Researcher: The target is an Lrp/AsnC ligand binding domain-containing protein from a Marine Group I thaumarchaeote, and the binder is a nanobody.

Target sequence: MNISYVLISCEVGAEKSILAELKSLESVKEVSGLFGGYDIIVKLEAMSEEEIKDIVVSKIRNLKKIRTIVVLTVKETQ

Starting nanobody: QVQLQESGGGLVQPGGSLRLSCAASGRTDNIWGMSWFRQAPGKEREFVAVAYRNGRKPFYADSVQGRFTVSRDDAKNTVYLQMNSLKPEDTAVYYCAIDRLSPGGRLDDYWGQGTQVTVSS

Modelled complex:
């Protein structure tokens, strides 16, 4: 399984609706509100990095009132 | 930094077909998604379809599943939308969009100016 964290900023007032939609996605393991430059952090888990990127592009980016998305891939140190 | 050029819109009768094209130029490295959206008069813009990089299985809105086919030619940085069995409800301005994933992980989206599709008797 691959893990990525997604940082999201959104329009003021959209946080609750975006959080609710994110929680409905099967690949979303954790969702939290943030203070600072981003409003939401999401933990995604999927079979591959490609699947994670597909989910971000097809199901997260399309949510209303999103401004910025940053995808951070968990690196496994070896 | 990315320019999108759309083509293929027009007027067609119900049951007809159209093929839309959109070519991306400029900074085209790391384009993950090439997508189509549409906006009908008086409605919000809605997702239609996305073609992912490397031929991964596309994703469609329920309303167009089975009637529309999205594809892309990565050598030309071009996305296509084959629209079959068109209905009056498909009448909209169709927008091409791309999602570029920067090395730092930022997802930047770029949009075309739109092409009109009109389905009427």
């Amino acid at each position: 399984m691959n893990i990525s964290y997604v940082l999201i900023s959104c329009e003021v007032g959209a946080e609750k609706s975006i959080l609710a939609e994110l929680k409905s996605l099967e690949s979303v393991k954790e969702v939290s509100g943030l203070f600072g430059g981003y409003d939401i952090i999401v933990k995604l888990e999927a079979m591959s990095e490609e699947e994670i990127k597909d989910i971000v592009v097809s199901k997260i980016r399309n949510l209303k009132k999103i401004r910025t998305i940053v995808v951070l891939t968990v690196k496994e140190t070896q | 930094q990315v320019q999108l050029q759309e083509s293929g819109g027009g007027l067609v009768q119900p049951g007809g077909s159209l093929r839309l094209s959109c070519a991306a130029s400029g900074r085209t490295d790391n384009i993950w998604g090439m997508s189509w959206f549409r906006q009908a008069p008086g409605k919000e813009r809605e997702f239609v379809a996305v073609a992912y990089r490397n031929g991964r299985k596309p994703f469609y809105a329920d309303s167009v599943q089975g009637r529309f086919t999205v594809s892309r030619d990565d050598a030309k940085n071009t996305v296509y939308l084959q629209m079959n069995s068109l209905k009056p409800e498909d009448t909209a301005v169709y927008y091409c969009a791309i999602d570029r994933l920067s090395p730092g992980g930022r997802l930047d989206d770029y949009w075309g100016q739109g092409t009109q599709v009109t389905v009427s008797s």

How does this design sit on the target?

Modeller: Every structure and binding outcome here is computed, and none is measured. Numbering runs sequentially along each chain, not by an antibody scheme.

The nanobody covers a helix, the following loop and a strand. In CDR3, its G105 and L107 form backbone hydrogen bonds with V71 and I69 of the target strand. Binder L101 and L107 supply hydrophobic packing, and D99 makes a salt bridge with target R61. From CDR1 and CDR2, W32, Y52, R56 and F59 line the helix, around target D54 and S58. Framework residues F37, E44 and F47 meet the target loop at R61, N62 and K64.

Researcher: What does R106Q/L107A do in the first round?

Modeller: It is predicted to bind much more weakly than the start, which remains the current lead. Binder R106 originally rests on target V70, and L107 on target V57, R61 and I69. The variant has no reliable pose. Alanine probably leaves that largely hydrophobic patch unfilled, but the effects of the two replacements cannot be separated.

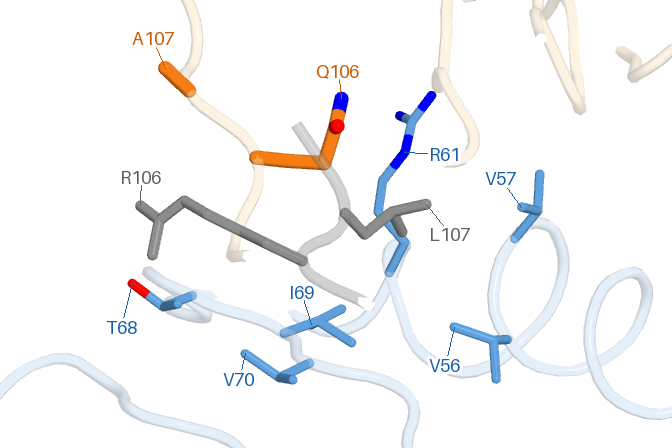
R106Q/L107A laid onto the earlier pose near target V57, R61, I69 and V70, with old side chains gray, new ones orange and target residues blue. Each close-up shows one of several predicted models, with close polar atoms joined by dashes; some don't hold up in repeat predictions, and the text doesn't count them.

Researcher: And G105W, in the same loop?

Modeller: Predicted binding is far weaker, so glycine stays. Its backbone pairs with target V71, whereas the tryptophan variant cannot be placed with confidence. Glycine's small size and flexibility may help CDR3 lie against the strand.

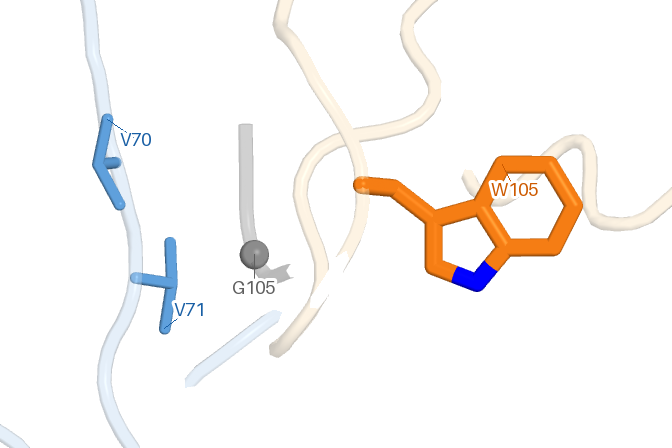
G105W overlaid on the earlier pose, beside target V70 and V71.

Researcher: What about L101F/D109R, also in CDR3?

Modeller: This pair is predicted to bind more tightly and becomes the current lead. Binder F101 keeps leucine's contacts with target K53 and V71 and adds V57, plausibly because the ring covers more hydrophobic surface. Binder D109 had no steady partner, while R109 lies against target R61, despite their like charges, and hydrogen bonds to N62. Other contacts shift, including loss of the salt bridge from binder E44 to target K64. Either replacement, or both, could supply the gain.

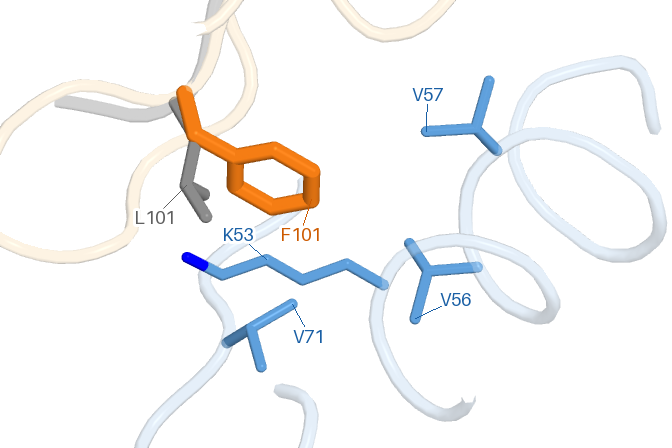
L101F with target K53, V56, V57 and V71.

Researcher: How does L107R fare on that background?

Modeller: It is expected to bind far more weakly and is dropped. Leucine's packing and its backbone bond to target I69 vanish as the nanobody adopts a different pose, with R107 hydrogen bonding to the target backbone between K23 and K29. A charged side chain probably suits the original hydrophobic patch poorly.

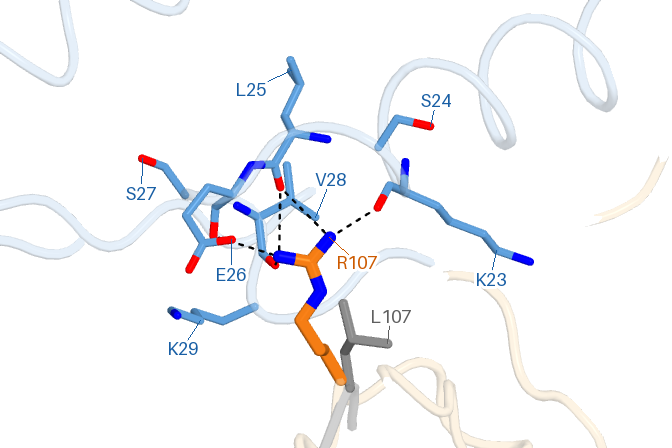
L107R near target K23 through K29, with the old binder laid onto the new pose.

Researcher: What happens with D99E?

Modeller: The model has it binding more weakly, so aspartate is retained. In the current lead, binder D99 sits against target R61, which glutamate only grazes. A hydrogen bond from binder N54 to target D54 also goes. Since the charge is unchanged, the extra length seems to be the difficulty.

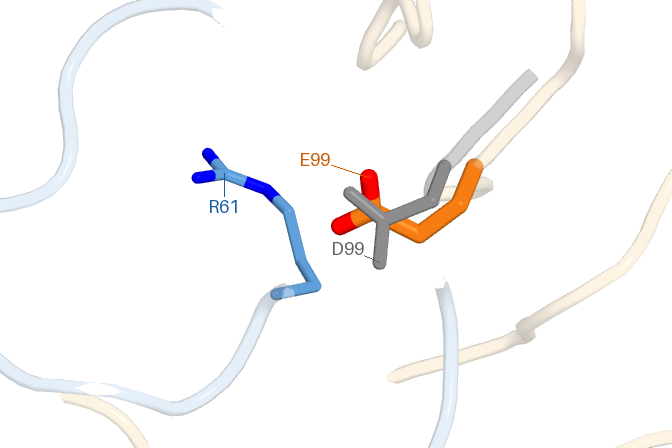
D99E beside target R61.

Researcher: Moving to CDR2, what does V50Y do?

Modeller: Weaker binding is predicted, and valine stays. Binder V50 only brushes target N62, while tyrosine hydrogen bonds to target D54 and contacts V57 and S58. However, binder W32 and Y52 both lose target V57, and Y52 also loses S58. The larger ring may be gaining contacts at its neighbours' expense.

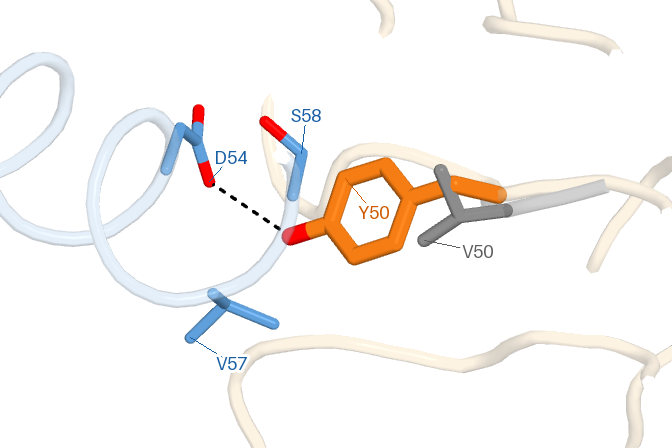
V50Y with target D54, V57 and S58, the old binder laid onto the new pose.

Researcher: And Y52L, close by?

Modeller: That replacement is predicted to bind more tightly, and it joins L101F/D109R in the current lead. Tyrosine lay against target V57 and S58; leucine lies against D54 and V57. Target D54 also regains a hydrogen bond from binder W32 and a salt bridge with binder R56, while losing its bond to binder N54. The smaller side chain may let these neighbours settle more favorably on the helix.

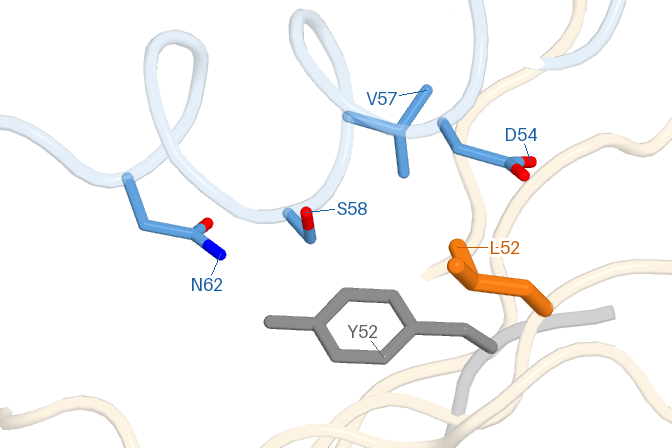
Y52L with target D54, V57, S58 and N62.

Researcher: What comes of D99Q/L107Y?

Modeller: Computed binding weakens sharply, and neither replacement is kept. Binder D99 now forms a salt bridge with target R61, while L107 fits among target V57, R61 and I69. The variant gives no trustworthy pose. Losing the charge or crowding the patch with a ring could each be responsible.

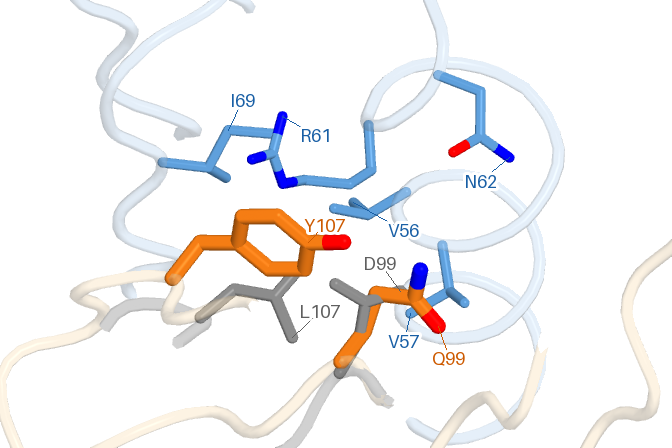
D99Q/L107Y placed on the earlier pose, near target V57, R61 and I69.

Researcher: How about F101M/R109Y?

Modeller: It is predicted to bind much more weakly, leaving the current lead in place. Binder M101 still touches target K53 and V71 but misses V57. Binder Y109 stays against target R61 without the hydrogen bond to N62. Both missing contacts arrived with L101F/D109R, which suggests that at least one matters, though this round cannot say which.

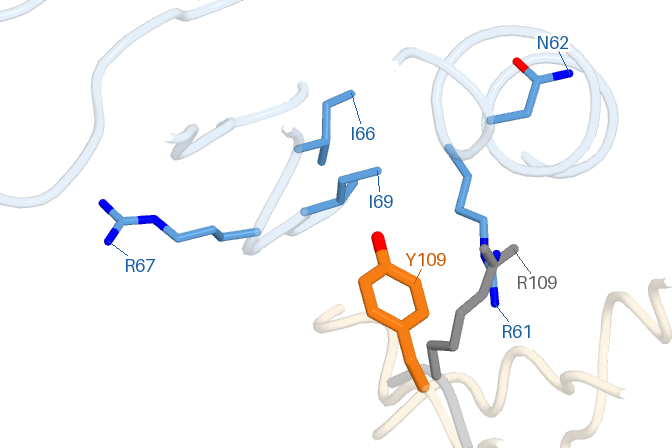
R109Y with target R61, N62 and nearby residues.

Researcher: What does R56K change in CDR2?

Modeller: Predicted binding is about the same, and arginine is retained. Binder R56 forms a salt bridge with target D54, and lysine reaches both E50 and D54. Either positive side chain appears to suit this acidic part of the helix, with no evident benefit from the added bridge.

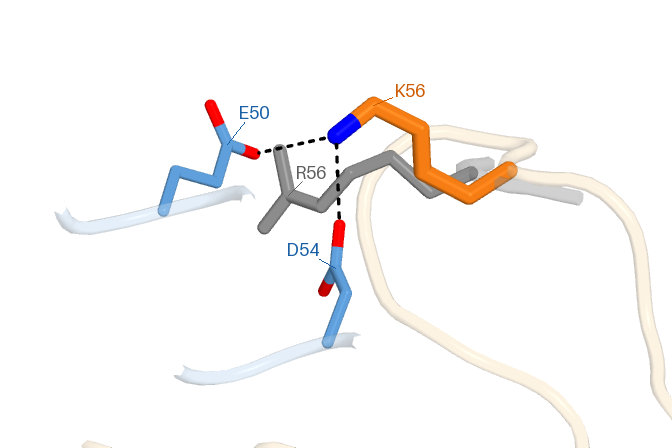
R56K beside target E50 and D54.

Researcher: What is the result of G105F?

Modeller: The variant is modelled as binding more weakly and is set aside. Binder F105 preserves the backbone bond to target V71 and adds packing against L72, so the contacts do not explain the loss. One possibility is that the loop favors a backbone shape that glycine adopts more easily.

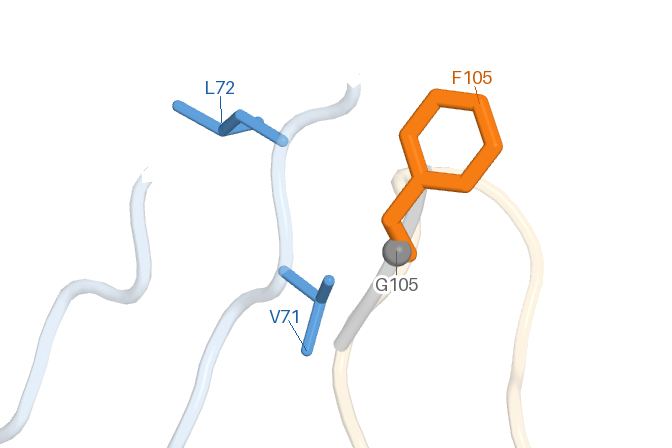
G105F with target V71 and L72.

Researcher: And D99A?

Modeller: Far weaker binding is expected, so it is not carried forward. Alanine cannot make aspartate's salt bridge with target R61, and no dependable pose emerges. As a single replacement, it points to the importance of the aspartate side chain itself.

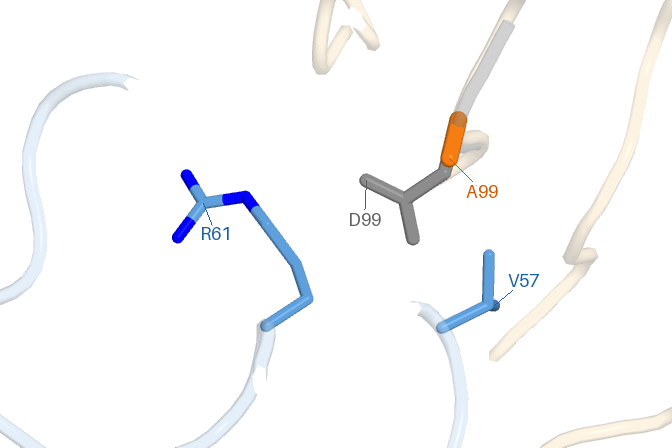
D99A overlaid on the earlier pose, near target V57 and R61.

Researcher: How does F59Y/R106E compare?

Modeller: It is predicted to bind about as tightly as the current lead, which stands. Binder F59 hardly reaches target S58, whereas tyrosine rests on target S58 and K59. Binder E106 contacts target V70 just as arginine did. That contact survives a charge reversal, so it may rely on the side chain's carbon stem.

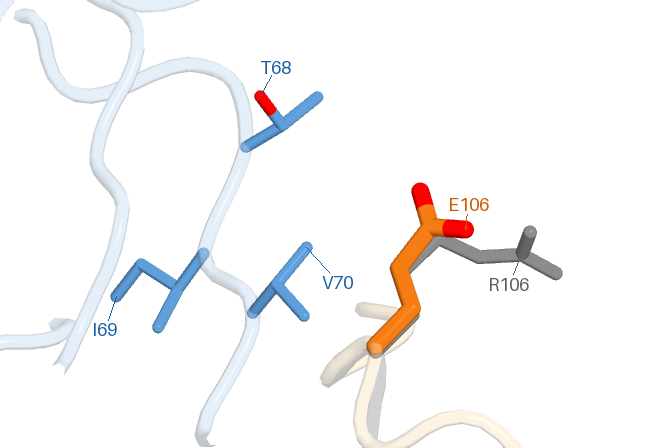
R106E with target T68, I69 and V70.

Researcher: What about D99F?

Modeller: The prediction is much weaker binding, and aspartate stays. No convincing pose is found. Phenylalanine gives up the negative charge that pairs with target R61, and hydrophobic bulk is apparently no substitute.

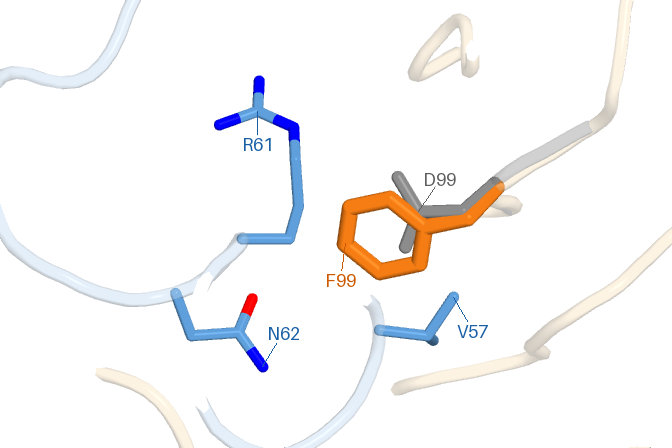
D99F laid onto the earlier pose, beside target V57, R61 and N62.

Researcher: What does F59L do?

Modeller: It leaves predicted binding essentially unchanged and is not adopted. Leucine settles against target S58, which phenylalanine only skims. Closer contact at this part of the helix seems to count for little.

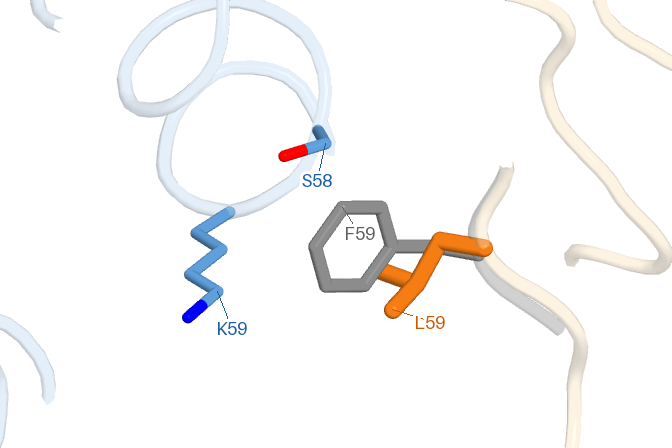
F59L with target S58 and K59.

Researcher: How does the round with W32K/G105W turn out?

Modeller: This pair is predicted to bind far more weakly and is discarded. In CDR1, W32 spreads over target E50, K53 and V57 and hydrogen bonds to D54. Lysine makes salt bridges with target E50 and D54 and still touches K53 and V57. Binder W105 keeps the backbone bond to target V71, but binder F101 loses target V57. Salt bridges may not replace a broad aromatic surface, although G105W alone was very unfavorable earlier and could account for the drop.

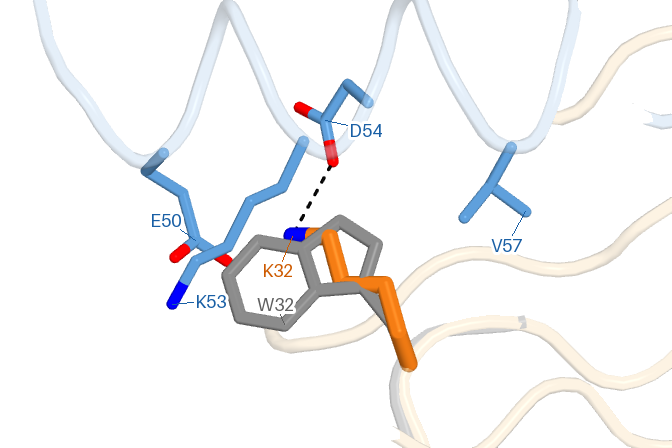
W32K with target E50, K53, D54 and V57.

Researcher: And G105K/L107T?

Modeller: Modelled binding is much weaker, so the current lead holds. Binder K105 loses the backbone bond to target V71 and has only glancing contact with the strand. Binder T107 keeps its backbone bond to target I69 and adds another hydrogen bond there, but leucine's packing against target V57, R61 and I69 is gone. Poorer strand pairing and lost hydrophobic cover could both contribute.

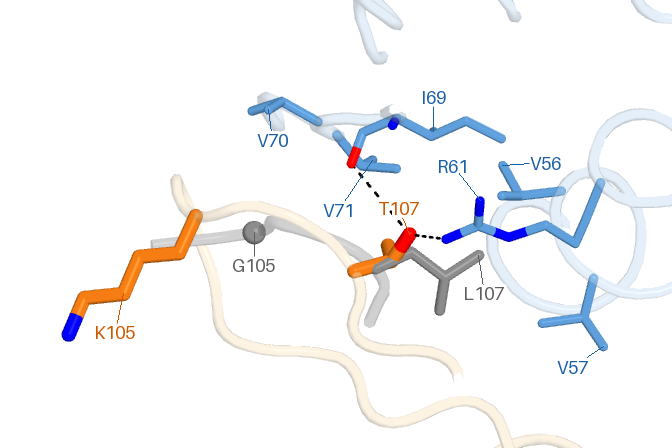
G105K/L107T near target V57, R61, I69 and V71.

Researcher: What happens with F59D?

Modeller: Predicted affinity stays about level, and phenylalanine remains. Binder D59 trades a faint contact with target S58 for a salt bridge with target K59. The cost of stripping water from the two charges may offset their attraction.

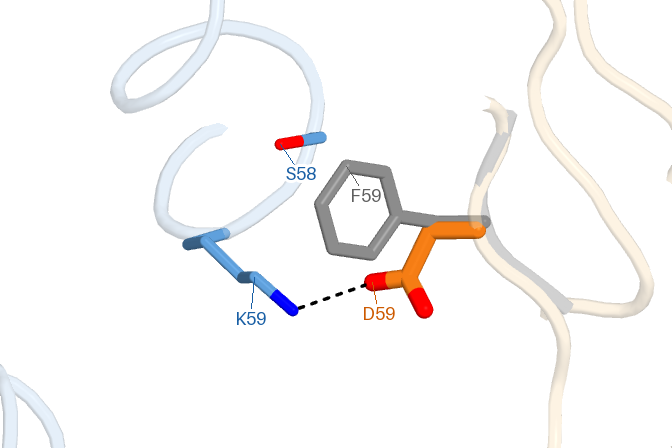
F59D beside target S58 and K59.

Researcher: How does D99R fare?

Modeller: It is predicted to bind much more weakly and is not kept. The pose is too uncertain to read contacts from. Arginine puts a long, positive side chain where aspartate paired with target R61, so a lost salt bridge is a likely cause, perhaps worsened by repulsion.

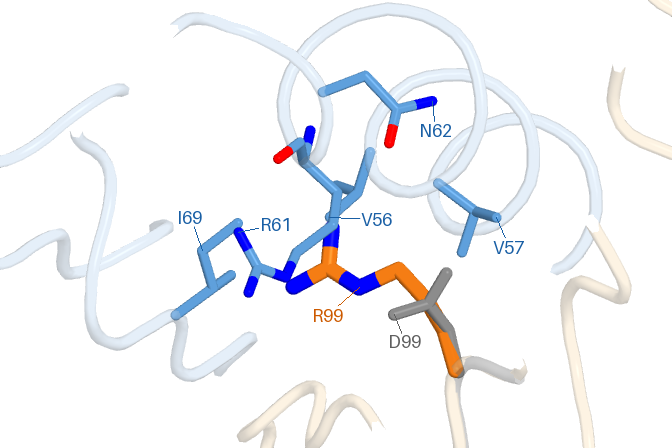
D99R placed on the earlier pose, near target V57, R61, N62 and I69.

Researcher: Which design comes out best overall?

Modeller: The one carrying Y52L/L101F/D109R. It is predicted to bind far more tightly than the start, with a confidently modelled interface.

Its sequence is: QVQLQESGGGLVQPGGSLRLSCAASGRTDNIWGMSWFRQAPGKEREFVAVALRNGRKPFYADSVQGRFTVSRDDAKNTVYLQMNSLKPEDTAVYYCAIDRFSPGGRLDRYWGQGTQVTVSS

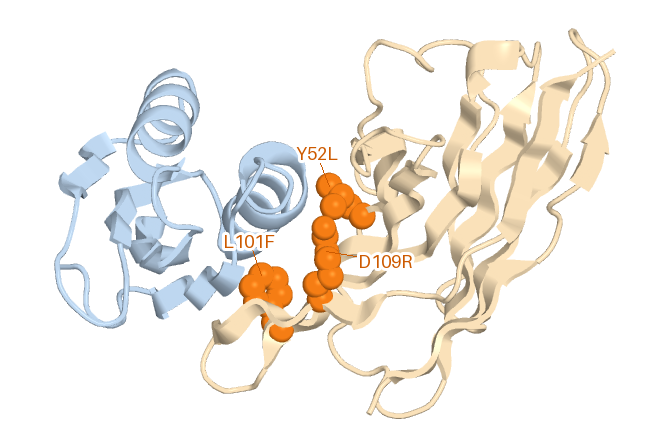
The whole final complex, with the target pale blue, the binder pale orange and the Y52L/L101F/D109R side chains as orange spheres.

Researcher: What does this target want from a binder?

Modeller: The predictions favor a CDR3 that pairs with the target backbone at I69 and V71 and covers the hydrophobic surface around V57. On the binder, that means glycine at 105, leucine at 107 and a short, acidic aspartate at 99 facing target R61. Binder F101 and R109 are favored as a pair, the ring bridging helix and strand and the arginine reaching target N62.

Along the helix, they favor leucine over tyrosine at binder position 52 and valine over tyrosine at 50, with either arginine or lysine at 56 facing target D54. Binder W32 covers much of this helix, though its contribution is never isolated. Binder position 59 accepts varied chemistry, and 106 appears tolerant too.

The predictions argue against large side chains at binder position 105, against swapping L107 for something charged and probably for something small or polar, and against replacing D99, even with glutamate. An added contact or salt bridge does not by itself bring tighter predicted binding, especially when existing packing is disturbed.